# Tuning a minibinder against a DUF6985 protein

The target, a DUF6985 domain-containing protein from Neocallimastigaceae: MTLIRDITKKNEYFLNGLIYCPFLEKDITVTIEEDADLVYAEKCANHLTNLDEKLINKICERISAYHQYMLSEWNDEFVKEINKKVPKDVSGRDILKYISQPELIIYEKPKEKKNDIGYTIAGLCSWEPEHGIDIILRNETLLYVGPSECLGSWADDDEYEVLY

The starting design, an 80-residue minibinder: QRVFVFYFEFRGRDGRYILTIIIYVDDDDGDTTYDVEVVLREAGDDDYRPLFYRARYFDNREALLSFLDSFFKDVLRRYF

Modelled complex:
């Protein structure tokens, strides 16, 4: 069965679709690079919809770490504005409520990564409005949770470092 | 130090956009480094507030090109 629904051409470079994401409890947009194999895209969707609880909890912990790091970096006036939108003490899966416009992004896989699964979940968050949030997964590894840095899903592992 | 400036105006999904890329190339005793600014804004916006701004530093050309490729893909995803 096909998890990615309603695939249409967005532009010359990307396709769009829809997927129900269980741990986010909603439909999200899927964006697929034109050159990516649709069989591979379905494997990415299947991987995302079947994340185990341990990995989901790690994602939530890393989102909260990003949230707290940004609160520590901004001035007091901006922190007050953020706290109006996102409870300062939010934890666990409740942090997922504060990621808006989530999107699954599937780039073309490098040929040398024959059996690997890699993708990005992008979204918006109040604690970094200019760059939002990227969540980058490869196989069973959470590579990155942080501001969008134009890294894609297939950069070298050392490009994904964060301070938190 | 050399400076390269690129301007692209294009029609996206919700209007017209201007992409500016500024690359500062510095050669220090054979070591070439790059400071890059990328700015995206709406055409005709007098406010000059960017929709997207990124500044990065690179000590090799391959990293610079990889960043620009990822950035262009991100623009195409968001605005086309």
């Amino acid at each position: 069965m096909t998890l990615i629904r309603d695939i249409t051409k967005k532009n010359e470079y990307f396709l769009n679709g829809l997927i129900y994401c269980p741990f986010l409890e909603k439909d999200i947009t899927v964006t697929i690079e034109e050159d990516a194999d649709l069989v591979y895209a379905e494997k990415c969707a299947n991987h995302l919809t079947n994340l185990d609880e341990k990995l989901i909890n790690k994602i939530c912990e890393r989102i909260s770490a990003y949230h707290q790091y940004m609160l520590s970096e901004w001035n007091d006036e901006f922190v007050k504005e953020i706290n109006k939108k996102v409870p300062k003490d939010v934890s666990g899966r409740d942090i997922l409520k504060y990621i808006s416009q989530p999107e699954l992004i599937i780039y073309e896989k490098p040929k040398e990564k024959k059996n690997d699964i890699g993708y990005t979940i992008a979204g918006l968050c109040s604690w970094e409005p200019e760059h939002g949030i990227d969540i980058i997964l490869r196989n069973e590894t959470l590579l990155y949770v942080g501001p969008s840095e134009c890294l894609g899903s297939w950069a070298d592992d050392d490009e994904y470092e964060v301070l938190y | 130090q050399r400076v390269f400036v690129f301007y692209f105006e294009f029609r996206g999904r919700d209007g017209r956009y201007i992409l500016t890329i500024i690359i500062y190339v510095d050669d220090d005793d054979g070591d070439t480094t790059y400071d890059v600014e990328v700015v995206l804004r709406e055409a005709g916006d007098d406010d000059y507030r960017p929709l997207f701004y990124r500044a990065r530093y690179f000590d090799n050309r391959e990293a610079l090109l990889s960043f620009l490729d990822s950035f262009f893909k991100d623009v195409l995803r968001r605005y086309f």

The site on the target has three neighborhoods. One surrounds the aromatic residues Y13 and F14 and includes K10, N11, T31, I105 and the acids E33 and E103. Another is built from loops carrying E130, H131 and S148 through L151. The last is an acidic patch of D156, D158 and E159. The binder meets this surface mainly with its first helix and fourth strand.

All structures and binding outcomes here come from computation, and none has been measured. Each variant is made from the best design so far and compared with it.

## L76V

What happens when a leucine in the binder's helix is shortened to valine? The variant ranks about the same as the starting design, so L76 stays. Leucine rests against the target's Y13 and makes a backbone hydrogen bond to N11. Valine loses that bond but touches both Y13 and F14, which may be an even trade.

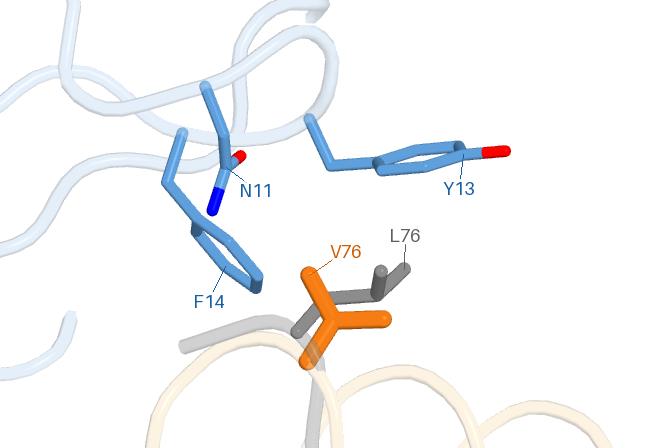
L76V beside target N11, Y13 and F14, with the old side chain gray, the new one orange and target residues blue. Throughout, dashed lines are the polar contacts of just the one model drawn; the text goes by what most predictions agree on, which may be fewer bonds.

## A63K

Does it matter if the helix's small A63 becomes lysine? This variant is a far better predicted binder, and A63K is carried forward. Alanine has no steady contact with the target, whereas lysine lies against the target's D156 and E159 and forms salt bridges with D158 and E159. The likely reason for the gain is that a long side chain with a polar tip reaches an acidic patch that alanine cannot.

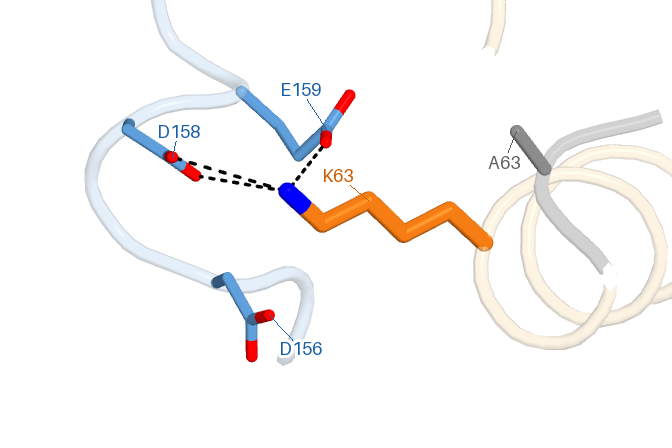
A63K with target D156, D158 and E159.

## S66R and F67W

How does the helix fare with arginine at 66 and tryptophan at 67? Together they are expected to enhance affinity, and both are kept. Where serine had no lasting contact, R66 forms a salt bridge with target D156. W67 preserves phenylalanine's contact with target C150 and adds a hydrogen bond to the backbone of E149, something tryptophan's ring NH is suited to do. The binder's S70 also gains hydrogen bonds to the target backbone at C150 and G152. Because the mutations arrive together, neither can claim the credit alone.

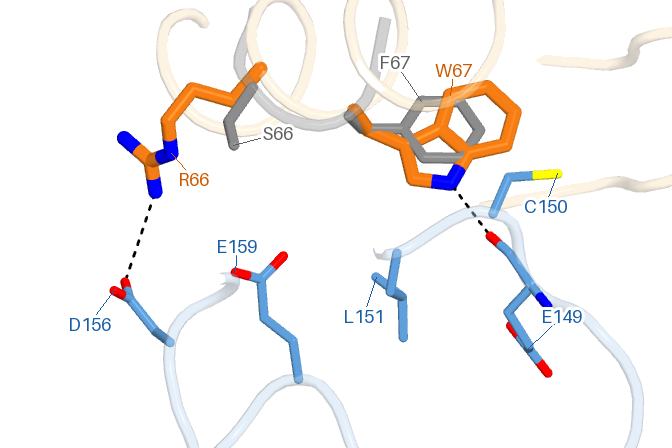
S66R and F67W with target E149, C150, L151, D156 and E159.

## Y53R

What comes of replacing tyrosine with arginine in the binder's fourth strand? Predicted affinity is essentially unchanged, and Y53 remains. Both residues make backbone hydrogen bonds to target E130 and H131. Arginine also leans on E130 and forms a salt bridge with it. Perhaps that attraction only repays the cost of taking the charged groups away from water.

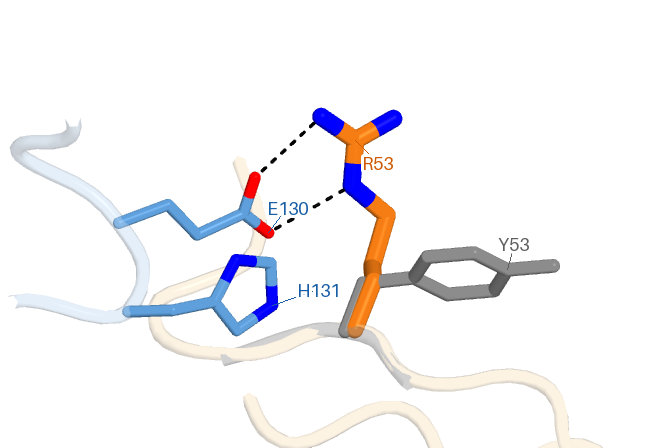
Y53R with target E130 and H131.

## Y53L and K63Y

What if strand position 53 takes leucine while helix position 63 takes tyrosine? The pair ranks about level with the best design so far and is not adopted. L53 retains the backbone bonds to target E130 and H131. Y63 exchanges lysine's salt bridge with target D158 for a hydrogen bond to D156, and the binder's R54 loses its hydrogen bond to target H131. This suggests that reaching the acidic patch may count even without a positive charge, although the two mutations could mask each other.

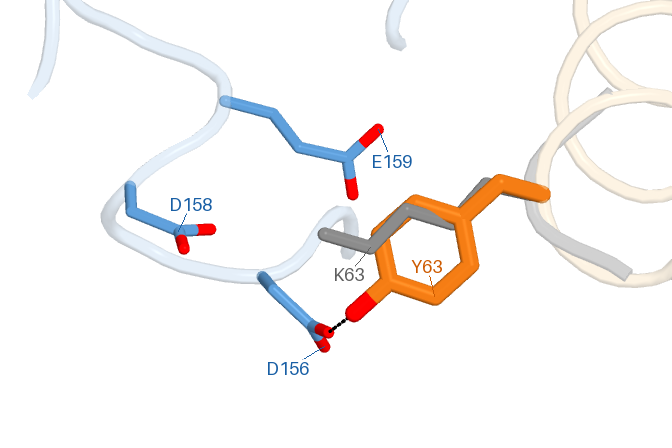
K63Y with target D156, D158 and E159.

## L51Y and F80W

Do larger aromatics at strand position 51 and the binder's last residue make a difference? The variant is neither a better nor a poorer predicted binder, so both are left behind. Y51, like leucine, only grazes target E130. W80 keeps the backbone bond to target N11, settles against N11 and Y13, and hydrogen bonds to E12. The contacts do not explain why these additions bring no gain.

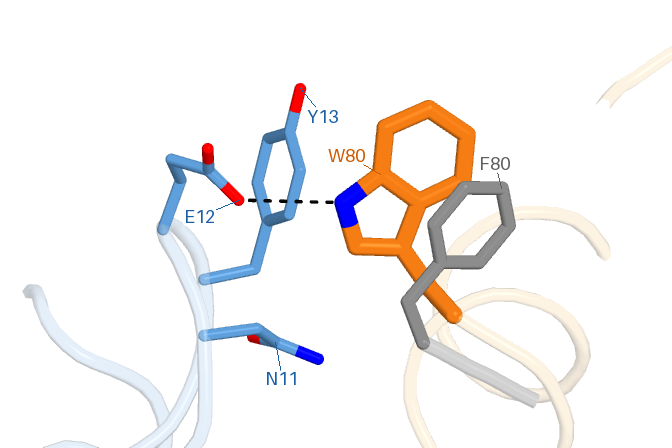
F80W with target N11, E12 and Y13.

## F80V

And if that terminal loop residue shrinks to valine? The ranking hardly moves, and F80 stays. The backbone bond to target N11 gives way to a faint touch, while the binder's K63 picks up contact with target E159. With both larger and smaller residues tolerated, position 80 seems to contribute little.

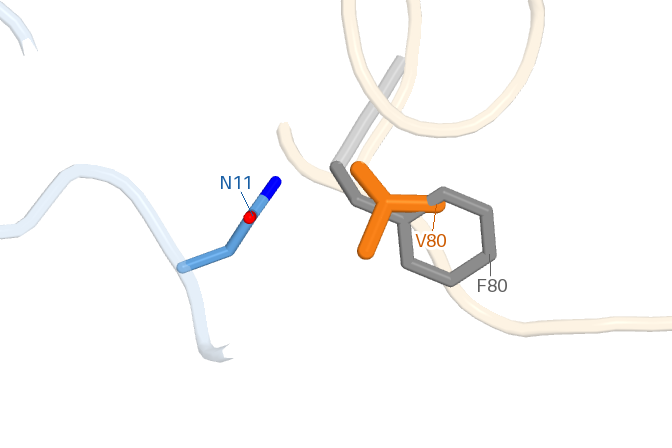
F80V with target N11.

## D74R

What does reversing the charge at helix position 74 do? It is expected to reduce affinity, so D74 is retained. Aspartate sits against target C150, whereas arginine hydrogen bonds to S148. Elsewhere, the binder's R78 loses its own bond to S148, K63 loses its salt bridge with target D158, and R77 loses its close packing with target E103. The new arginine may compete with R78 and unsettle a helix already rich in positive charge.

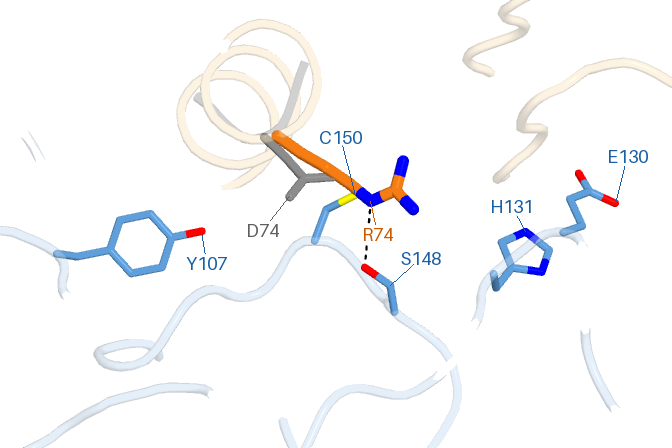
D74R with target Y107, E130, H131, S148 and C150.

## R49N

Does swapping a loop arginine for neutral asparagine change anything? This variant ranks about the same and is set aside. Neither residue holds a steady contact with the target in this comparison, which probably explains the indifference. The bond between binder R78 and target S148 disappears here too, so its loss alone is unlikely to account for the D74R result.

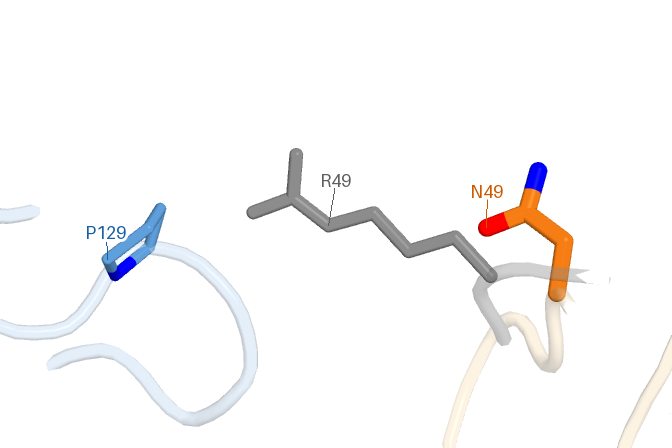
R49N with target P129.

## L76W

How does helix position 76 respond to bulky tryptophan? No appreciable change in affinity is expected, and leucine stays. Tryptophan keeps the backbone bond to target N11 and the contact with Y13, adds another hydrogen bond to N11, and spreads over N11 and F14. Since valine, leucine and tryptophan fare alike, covering more of this surface appears to earn little.

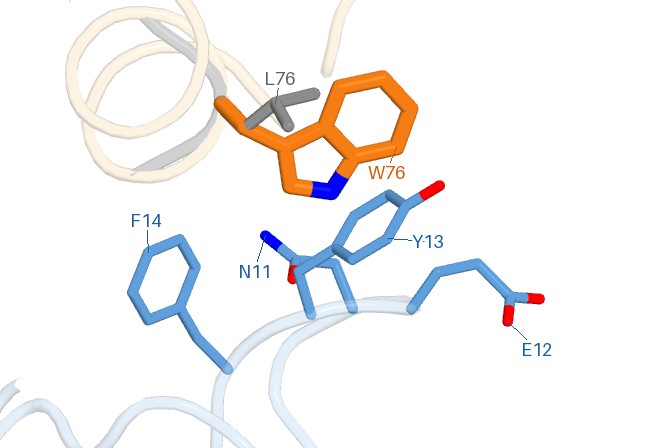
L76W with target N11, E12, Y13 and F14.

## R49K and R54Y

What follows when two arginines change, to lysine in the loop and tyrosine in the strand? The result is a comparable predicted binder, and neither mutation is kept. K49 finds no steady partner. Y54 gives up arginine's salt bridge with target E149 and hydrogen bond to H131, but lies along H131, S148, E149 and C150 and bonds to the S148 backbone. Binder F52 loses touch with target H131 and C150, while K63 gains contact with target E159. The gains and losses plausibly cancel.

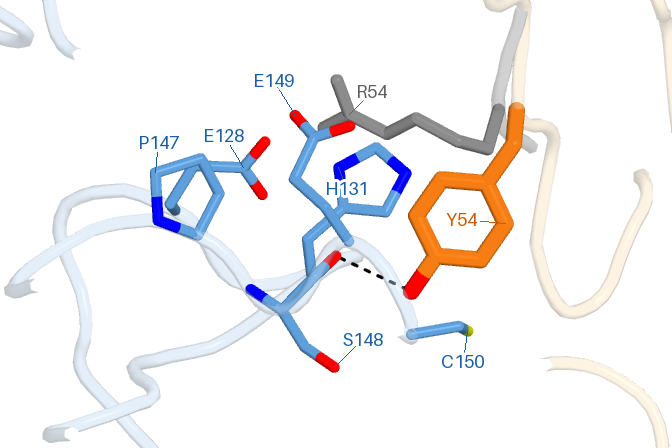
R54Y with target residues including H131, S148, E149 and C150.

## F52A

What is the effect of removing the aromatic ring at strand position 52? The variant ranks roughly level, leaving F52 in place. Phenylalanine touches target H131 and C150, and alanine holds on to neither. Binder Y53 also loses its backbone bond to target E130, and S70 its bonds to the target backbone at C150 and G152, while K63 gains contact with target E159. The lost contacts appear dispensable in this setting.

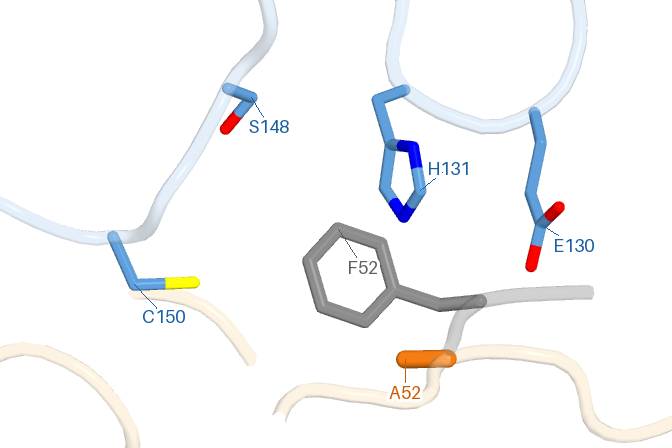
F52A with target E130, H131, S148 and C150.

## R77E

How does the design fare when the helix's R77 becomes glutamate? It is a far poorer predicted binder, and R77 is retained. Arginine stretches across the target's F14, T31, E103 and I105, forms a salt bridge with E103, and makes a backbone bond to K10. The glutamate variant cannot be placed reliably on the target, so its contacts are unknown. A reasonable inference is that the shorter, negative side chain sacrifices packing and is repelled by E103.

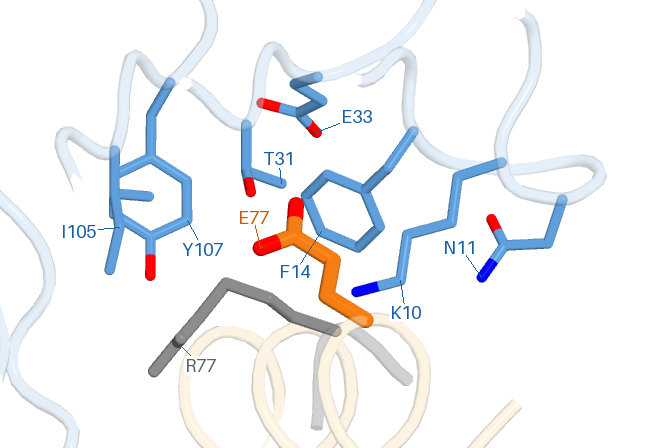
R77E, overlaid on the earlier design's pose, with target residues including K10, F14, T31, E33 and I105.

## R66K

Does it matter which positive residue occupies helix position 66? Lysine ranks about the same as arginine, so R66 stays. The salt bridge with target D156 fades to a glancing contact, while the binder's R56 gains one with target E159. Either the new bridge compensates or the old one contributes little.

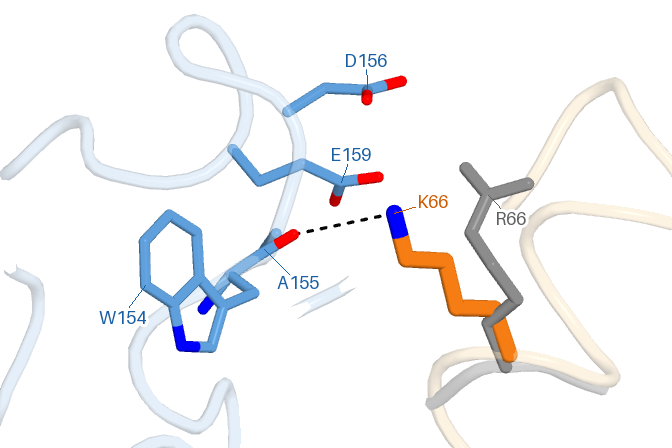
R66K with target W154, A155, D156 and E159.

## F71A

What happens when the helix's F71 is cut back to alanine? The variant ranks higher and becomes the best design so far. Alanine still touches target C150, as phenylalanine did. Around it, binder R54 gains contact with C150, R56 hydrogen bonds to the backbone of target E159, and K63 meets target D156. Meanwhile, binder F52 loses contact with target H131, and Y53 loses its backbone bonds to target E130 and H131. Removing the ring may let the binder settle toward C150 and the acidic patch.

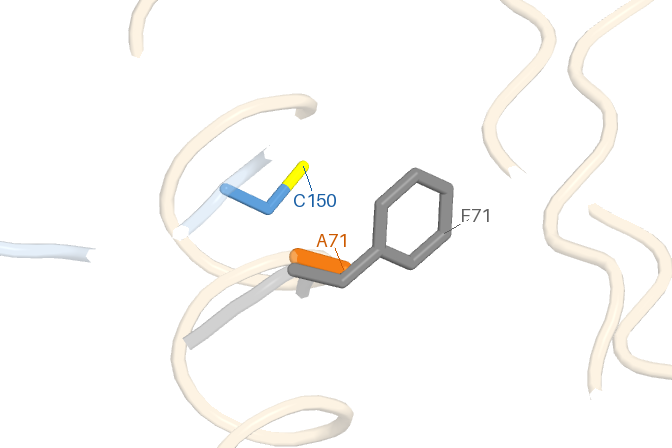
F71A with target C150.

## F52M

With A71 in place, what does flexible methionine do at strand position 52? Predicted affinity stays about where it was, and F52 is kept. Methionine lacks phenylalanine's contact with target C150 and finds no steady replacement. Farther away, binder K73 meets target Y107, and F80 gains a backbone bond to target N11 and contact with Y13. As with alanine, the ring at 52 seems optional.

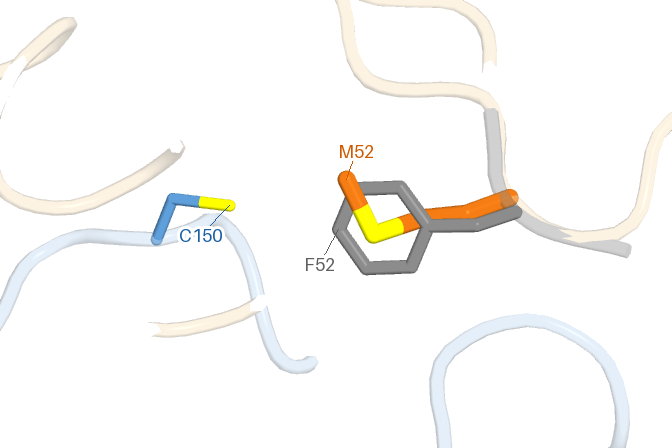
F52M with target C150.

## The final design and what this target wants

The best design overall carries A63K, S66R, F67W and F71A: QRVFVFYFEFRGRDGRYILTIIIYVDDDDGDTTYDVEVVLREAGDDDYRPLFYRARYFDNREKLLRWLDSAFKDVLRRYF

It ranks far higher than the starting design, and its interface is predicted with confidence.

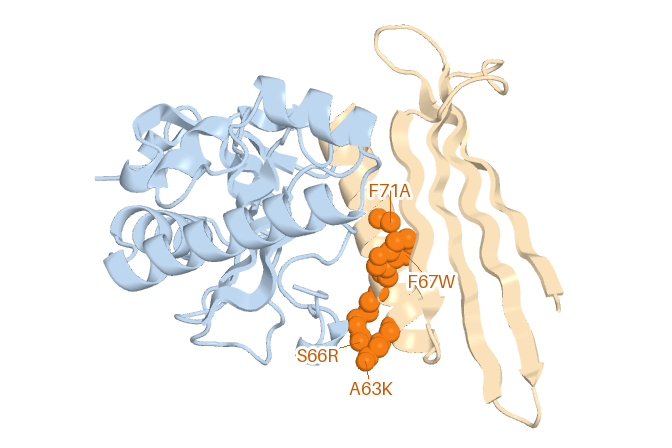
The final complex, with the target pale blue, the binder pale orange and side chains that differ from the start as orange spheres.

The predictions favor a binder helix that engages all three neighborhoods. At one end, they favor arginine at 77, lying across the target's F14, T31 and I105 and pairing with E103, with binder K73 nearby pairing with target E33. At the other, they favor a long, polar side chain at 63 that reaches the acidic patch. Lysine there gives the largest predicted gain, though tyrosine is tolerated alongside Y53L.

Between these ends, the target's C150 is best met by a small residue at binder position 71. Tryptophan at 67 and a positive residue at 66 are favored as a pair, with arginine or lysine serving at 66. Binder positions 49, 51 to 54, 76 and 80 tolerate the substitutions tried, and extra contacts there bring no predicted benefit.

The mutations to avoid are glutamate at 77 and arginine in place of D74. Even against this acidic site, the predictions favor added positive charge only in particular places, apparently where it reaches a partner without disturbing the contacts that hold the helix.